Q: The target is a bacterial TfoX C-terminal domain-containing protein, possibly just one domain of it: MSASTIQPFPEREREALLGIDNVGPAMVGFVEMLGIHGMSDLARADAAILRMRINAHLGEPRLNTMGEDALKAMIATARTYLNDQG

The starting design is a 79-residue minibinder: LSLREAYRRFAAVVERLERKLDEDRRLKVLRALAKVFDALEESAEEAEELFEDHKEEHGDEFEEAQDAFDAILEVLRSQ

Predicted starting complex, target first:
């Protein structure tokens, strides 16, 4: 799999996501691997779908229900972030 | 065909469906596929039953995923 097209979240958005308990650089990177690199796209995502997509891309069940809960928190943070922006 | 390659084929189908389906249908279809994918962790037989059940509701989209899903099942059965 080519990684040359993976785009990172903007610094401010990344900082907001890293502020979540149980969300570290690896989890942000998994979301970026799917081509999601902005709060607008993340806010519209579904945690169960993201978990499936991440595990399928990795070829193993890396994320369990705790990982899905982390994804739910990231999505909720994205929604709050966008709401605060305007 | 390795399990990793079969999973990647499935991932490619999911990505295609995500791009082409409208928002409401995307959510319904991909959540159903996620339930099938989760069932694979428990039982290939359970996952197969769920796939067929959801295919009654989401026929065209699940037909698009059929070959990739069957490839996963075949690899799991050969182990």
């Amino acid at each position: 799999m080519s990684a040359s097209t993976i785009q990172p979240f903007p610094e401010r958005e990344r900082e907001a996501l890293l502020g979540i308990d149980n969300v570290g650089p690896a989890m942000v990177g998994f979301v970026e691997m799917l081509g999601i690199h902005g709060m607008s796209d993340l806010a519209r995502a579904d945690a169960a779908i993201l978990r499936m997509r991440i595990n399928a891309h990795l070829g193993e069940p890396r994320l369990n229900t705790m990982g899905e809960d982390a994804l739910k928190a990231m999505i909720a943070t994205a929604r709050t972030y966008l709401n605060d922006q305007g | 065909l390795s399990l990793r390659e079969a999973y990647r084929r499935f991932a490619a189908v999911v990505e295609r469906l995500e791009r082409k389906l409208d928002e409401d249908r995307r959510l319904k279809v991909l959540r159903a596929l996620a339930k099938v994918f989760d069932a694979l962790e428990e039982s290939a037989e359970e996952a197969e039953e769920l796939f067929e059940d959801h295919k009654e509701e989401h026929g065209d989209e699940f037909e698009e995923a059929q070959d990739a899903f069957d490839a996963i099942l075949e690899v799991l059965r050969s182990q």

Where do they meet?

A: The site is mostly helical. Binder helices 1 and 2 cover the target's hydrophobic Ile49, Met52 and Ala56 and reach its loop at Gly59 to Pro61. Around this patch lie the target's charged Arg44, Asp46, Arg51 and Arg53. All structures and effects on binding here are computed, not measured.

Q: Categorise the binder mutation glutamate 41 to glutamine: affinity-enhancing, affinity-reducing or affinity-neutral.

A: Predicted to be strongly affinity-reducing. Glu41, on helix 2, forms a salt bridge with target Arg51 and rests against target Pro61. Glutamine keeps the size but drops the charge, which may explain the loss, though the variant cannot be placed reliably on the target. The starting design remains the current lead.

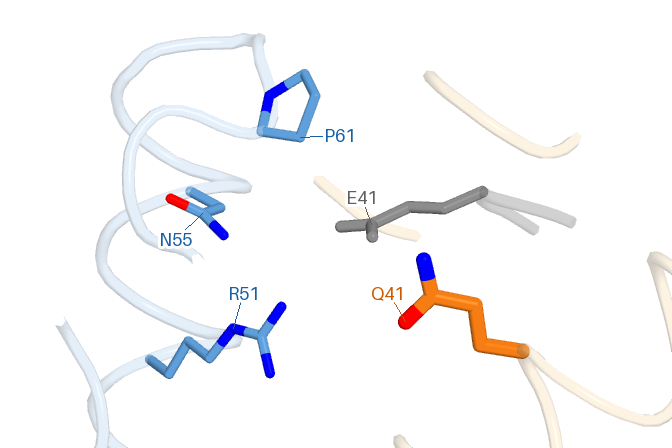
Glutamate 41 to glutamine is overlaid on the earlier pose, with the old side chain gray, the new one orange, and target Arg51, Asn55 and Pro61 blue. Throughout, dashed lines are the polar contacts of just the one model drawn; some don't hold up in repeat predictions, and the text doesn't count them.

Q: Determine whether binding rises after glutamate 15 to aspartate, aspartate 24 to glutamate and leucine 40 to serine.

A: Yes, predicted binding rises, and all three carry forward. On helix 1, Glu15 has no steady partner, whereas the shorter Asp15 makes a salt bridge with target Arg53 and a hydrogen bond to target His57. Positions 24 and 40, on helix 2, make no lasting contact before or after. Asp15 is a plausible cause, but this round doesn't isolate it.

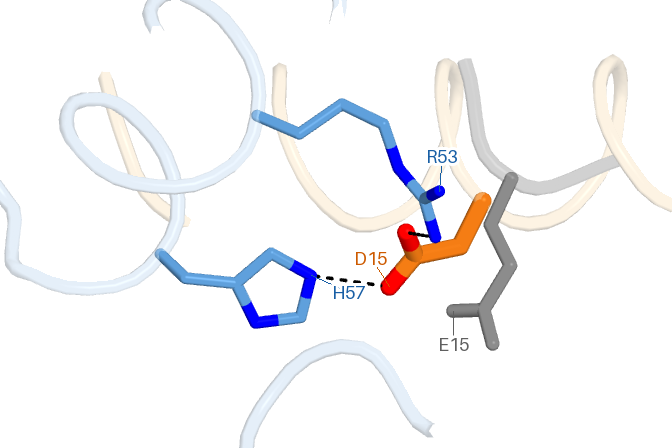
Glutamate 15 to aspartate is shown with target Arg53 and His57.

Q: Is binding better after tyrosine 7 to leucine, leucine 27 to lysine and arginine 31 to leucine?

A: No, it's predicted to be far worse, and all three are dropped. In the current lead, Tyr7 on helix 1 lies against target Ala56, Gly59 and Glu60. On helix 2, Leu27 grazes target Asp46 and Ile49, while Arg31 presses on both and pairs with Asp46's charge. Leucine cannot make that salt bridge, but with three mutations and no dependable pose, the cause stays open.

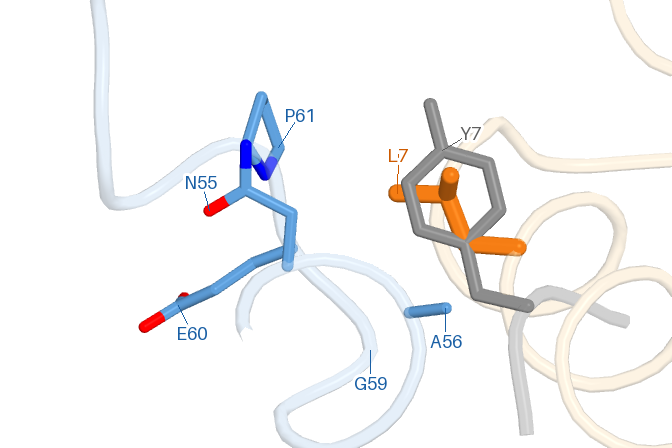
Tyrosine 7 to leucine is shown with target Ala56, Gly59 and Glu60.

Q: Does tyrosine 7 to arginine reduce affinity for the target?

A: No, it raises predicted affinity and joins the current lead. Arg7 keeps only target Gly59 among the tyrosine's partners. Binder Arg8 gains a hydrogen bond to the backbone of target His57, and binder Leu27 settles against target Asp46, while binder Phe10 and Leu33 lose touch with target Met52. The gains at the edges may outweigh that lost packing.

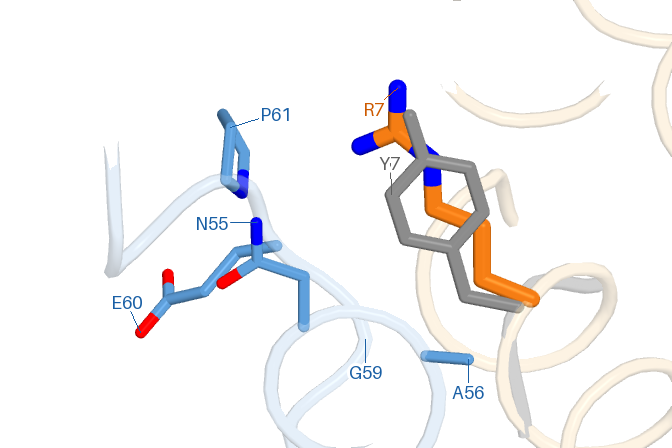
Tyrosine 7 to arginine appears beside target Ala56, Gly59 and Glu60.

Q: Does glutamate 57 to lysine hurt binding?

A: No, it's predicted to help, so it is kept. Neither residue at this position on binder helix 3 touches the target steadily, so the contacts don't explain why reversing the charge helps.

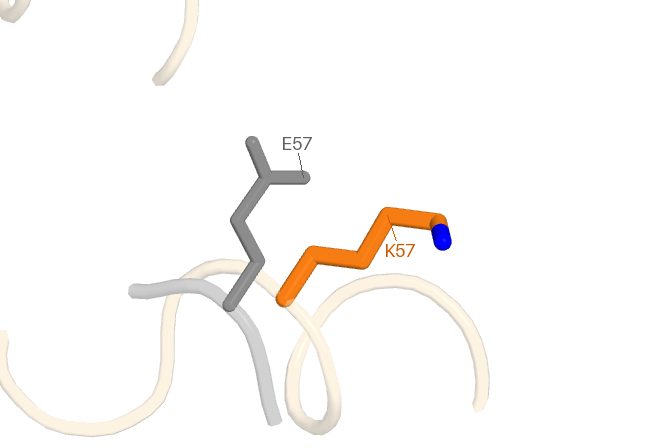
Glutamate 57 to lysine is shown, with no target residue close enough to draw.

Q: How would you categorise serine 2 to threonine?

A: About affinity-neutral in the prediction. This binder loop position has no stable target contact with or without the extra methyl group. The current lead keeps serine.

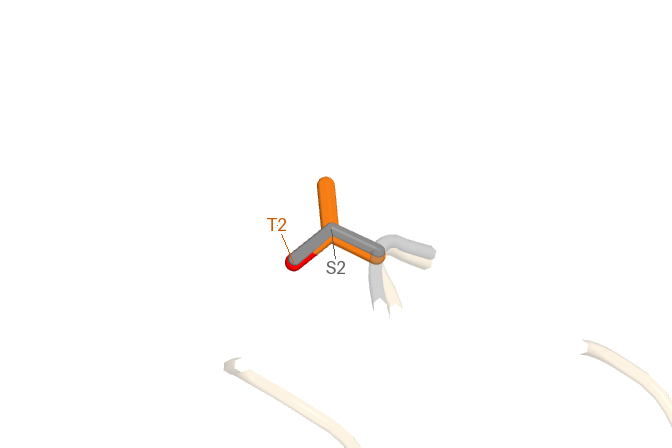
Serine 2 to threonine is shown, with no target residue in drawing range.

Q: Does binding rise after lysine 35 to glutamate, glutamate 41 to glutamine and glutamate 64 to leucine?

A: No, predicted binding falls sharply, and none is kept. Binder Glu41 now only rests on target Pro61, which Gln41 scarcely reaches. Position 35 on helix 2 and position 64 on helix 4 have no steady partners either way. Binder Asp38 loses a salt bridge with target Arg51, although it also escapes the like charge of target Glu68. The lost bridge may matter, but no single mutation can be blamed.

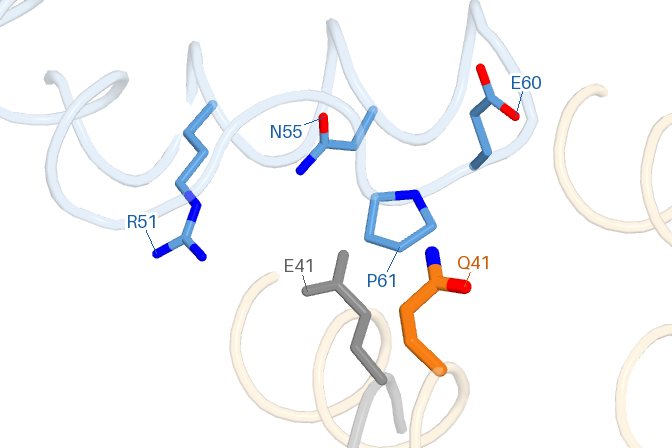
Glutamate 41 to glutamine is shown with target Arg51, Glu60 and Pro61.

Q: Is binding better after arginine 7 to tyrosine, or not?

A: It's predicted to be worse, so arginine stays. In the current lead, Arg7 both touches target Gly59 and hydrogen-bonds to its backbone. Tyrosine restores packing on target Ala56 and Glu60, and binder Ala34 picks up target Ala48, but that hydrogen bond goes. This loop seems to suit a long, flexible donor better than a ring.

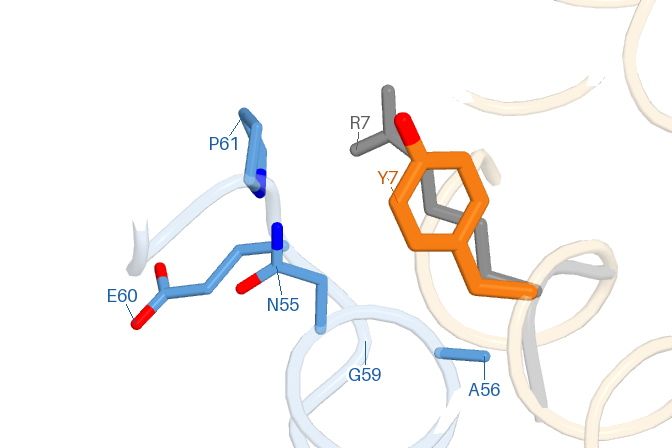
Arginine 7 to tyrosine is shown with target Ala56, Gly59 and Glu60.

Q: Does arginine 8 to tyrosine reduce affinity?

A: Yes, it reduces modelled affinity and is dropped. Arg8, on helix 1, hydrogen-bonds to the backbone of target His57. Tyrosine instead lies across target His57, Leu58 and Gly59, and binder Arg4 loses its packing on Gly59. Broader contact apparently doesn't repay the lost bond.

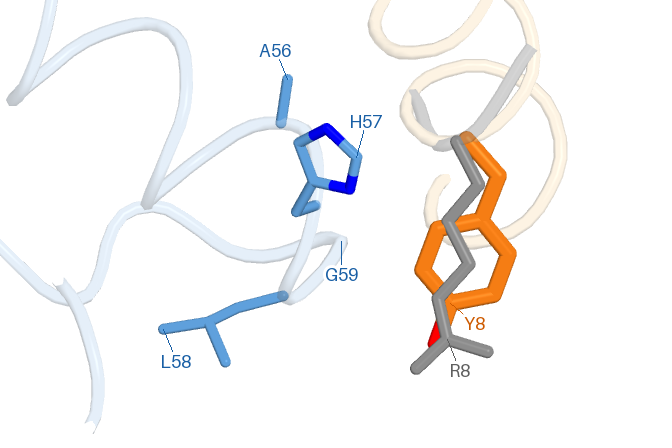
Arginine 8 to tyrosine appears beside target His57, Leu58 and Gly59.

Q: Does arginine 7 to isoleucine hurt binding?

A: Yes, it badly hurts predicted binding, and the current lead is unchanged. Isoleucine still touches target Gly59 and adds target Ala56, but its hydrocarbon side chain cannot give Gly59's backbone the hydrogen bond that arginine does. A target helix ends here, and helix ends tend to expose backbone carbonyls, which may be why arginine suits the spot.

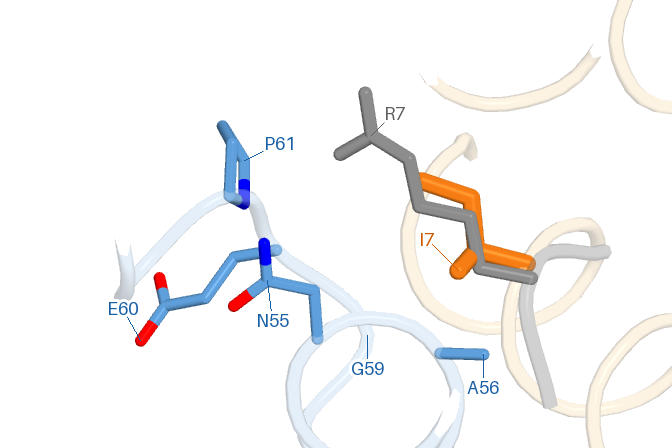
Arginine 7 to isoleucine is shown with target Ala56, Gly59 and Glu60.

Q: Which category does aspartate 15 to tyrosine fall into?

A: Strongly affinity-reducing in the prediction, so Asp15 stays. Its small carboxylate engages both target Arg53 and His57, and a bulky neutral ring cannot replace the salt bridge. That is a likely reason, though the variant's pose is too uncertain to read.

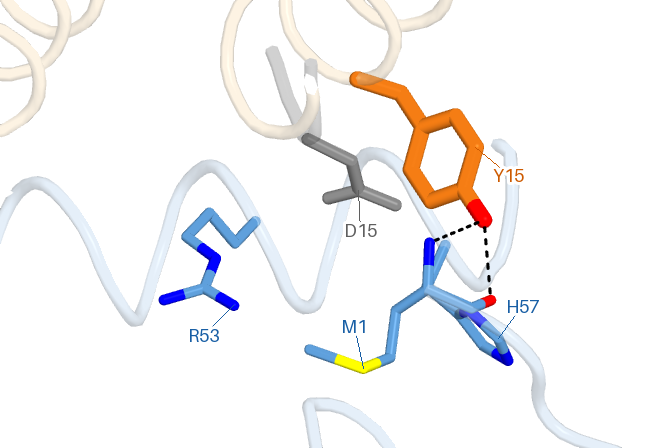
Aspartate 15 to tyrosine appears beside target Met1, Arg53 and His57.

Q: Determine whether binding rises after leucine 1 to methionine.

A: No, computed binding falls steeply, and leucine is retained. The binder's first residue sits in a loop with no steady target partner, and the methionine variant has no trustworthy placement. The contacts don't explain so large a drop from so mild a mutation.

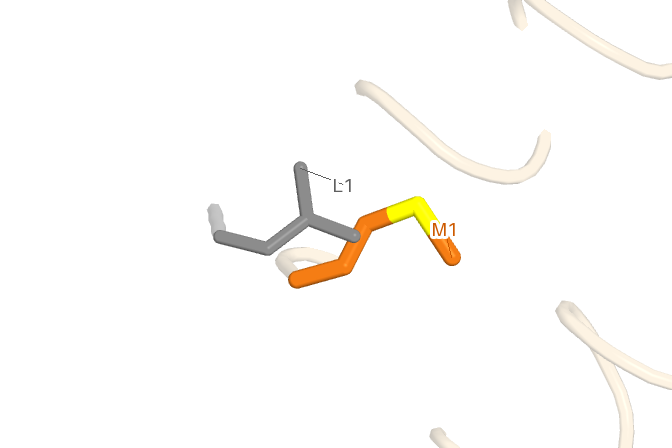
Leucine 1 to methionine is shown, with no target residue near enough to draw.

Q: Is binding better after glutamate 41 to glutamine, histidine 58 to phenylalanine and glutamine 66 to glutamate?

A: Not better; it's predicted to be about unchanged, and none carries forward. Gln41 rests on target Pro61 just as Glu41 does. Binder positions 58, in a loop, and 66, on helix 4, have no lasting contact before or after. Glu41 no longer pairs with target Arg51 as it does in the starting design, which may be why its charge seems dispensable here, though the other mutations could mask a cost.

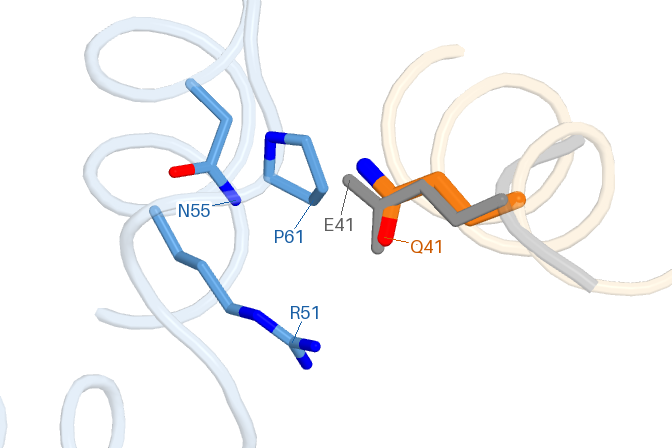
Glutamate 41 to glutamine is shown with target Arg51, Asn55 and Pro61.

Q: Does alanine 11 to methionine reduce affinity?

A: Yes, it greatly reduces modelled affinity and is discarded. Ala11, on helix 1, fits against target Ala56 and His57, whereas methionine meets target Met52 and Ala56. Binder Glu18 gains a salt bridge with target Arg53, and binder Ala34 gains target Ala48 and Ile49. But binder Arg4 and Arg7 both lose their packing on target Gly59, and Arg7 loses its hydrogen bond too. The longer side chain may hold this end of helix 1 away from the target's loop.

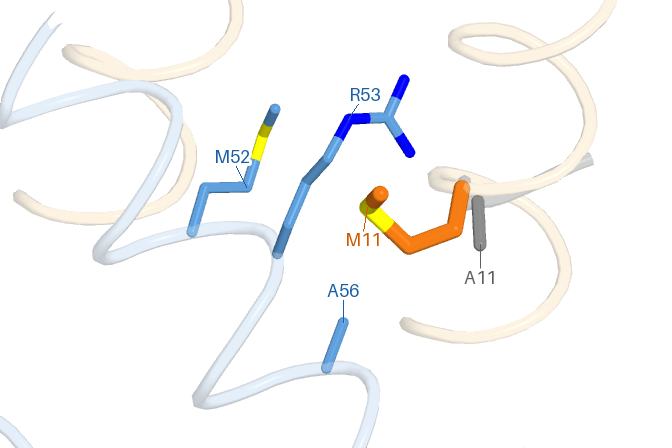
Alanine 11 to methionine is shown with target Met52, Arg53 and Ala56, the old binder overlaid on the new pose.

Q: Does alanine 11 to phenylalanine hurt binding?

A: Yes, it's predicted to hurt severely, so alanine stays. The ring gives up target His57 and spreads over target Met52, Asn55, Ala56, Glu60 and Pro61, and the pose shifts. Binder Glu18 now touches and pairs with target Arg53, and binder Leu27 reaches target Ile49, yet binder Arg4 and Arg7 lose the same Gly59 contacts as with methionine. Both results suggest there is room here only for a small residue.

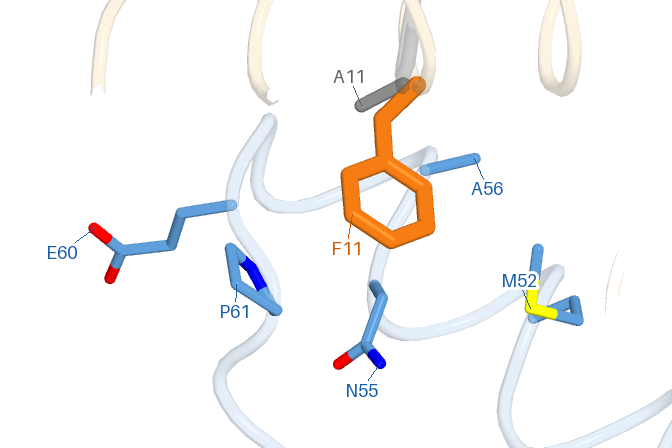
Alanine 11 to phenylalanine appears with target Met52, Asn55, Ala56, Glu60 and Pro61, the old binder overlaid on the new pose.

Q: Categorise arginine 7 to alanine.

A: Strongly affinity-reducing, as predicted, and it is not kept. Alanine still touches target Gly59 but has no side-chain donor for its backbone. Tyrosine, isoleucine and alanine all lose that hydrogen bond and all fare worse than arginine, which suggests that simply touching the loop is not enough.

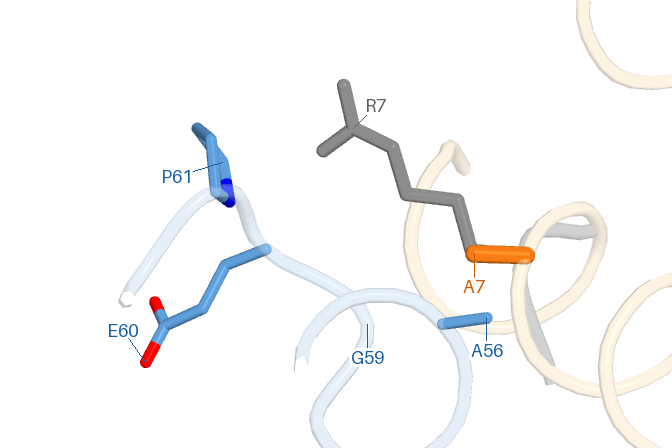
Arginine 7 to alanine is shown with target Ala56, Gly59, Glu60 and Pro61.

Q: Which design comes out best overall?

A: The one carrying tyrosine 7 to arginine, glutamate 15 to aspartate, aspartate 24 to glutamate, leucine 40 to serine and glutamate 57 to lysine. It is predicted to bind far better than the starting design, with a confidently modelled interface. Its sequence is: LSLREARRRFAAVVDRLERKLDEERRLKVLRALAKVFDASEESAEEAEELFEDHKEKHGDEFEEAQDAFDAILEVLRSQ

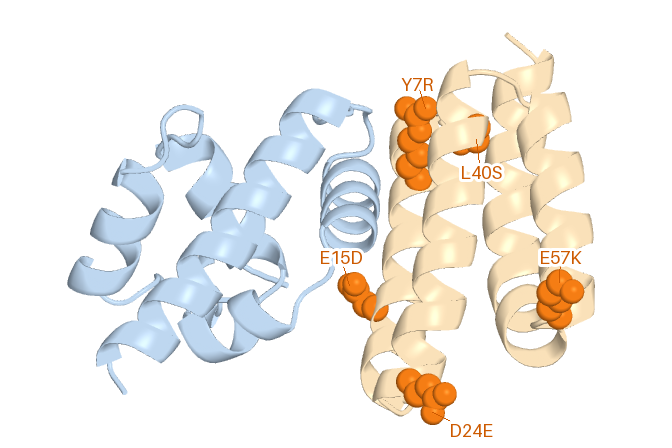
The whole final complex is shown with the target pale blue, the binder pale orange, and side chains that differ from the start as orange spheres.

Q: What does this target want from a binder?

A: The predictions favor a hydrophobic centre with well-placed polar side chains around it. Binder Phe10, Val14, Leu30, Ala34 and Phe37 cover the patch formed by target Ile49, Met52 and Ala56, though no round mutates them. Among them, position 11 does best small, as alanine.

On helix 1, they favor arginines at 7 and 8, which hydrogen-bond to the backbone of target Gly59 and His57, while binder Arg4 does the same with target Leu58. They also favor a short acid at 15, facing target Arg53 and His57. On helix 2, binder Glu23, Arg31 and Asp38 pair with target Arg44, Asp46 and Arg51 respectively. None of these three is tested alone, but keeping an acidic partner for Arg51, at 38 or 41, appears to matter.

The predictions argue against bulk at 11, a ring at 15, and trading the arginines at 7 or 8 for nonpolar or aromatic packing. Extra contact with this target doesn't seem to make up for a lost backbone hydrogen bond at the end of its helix.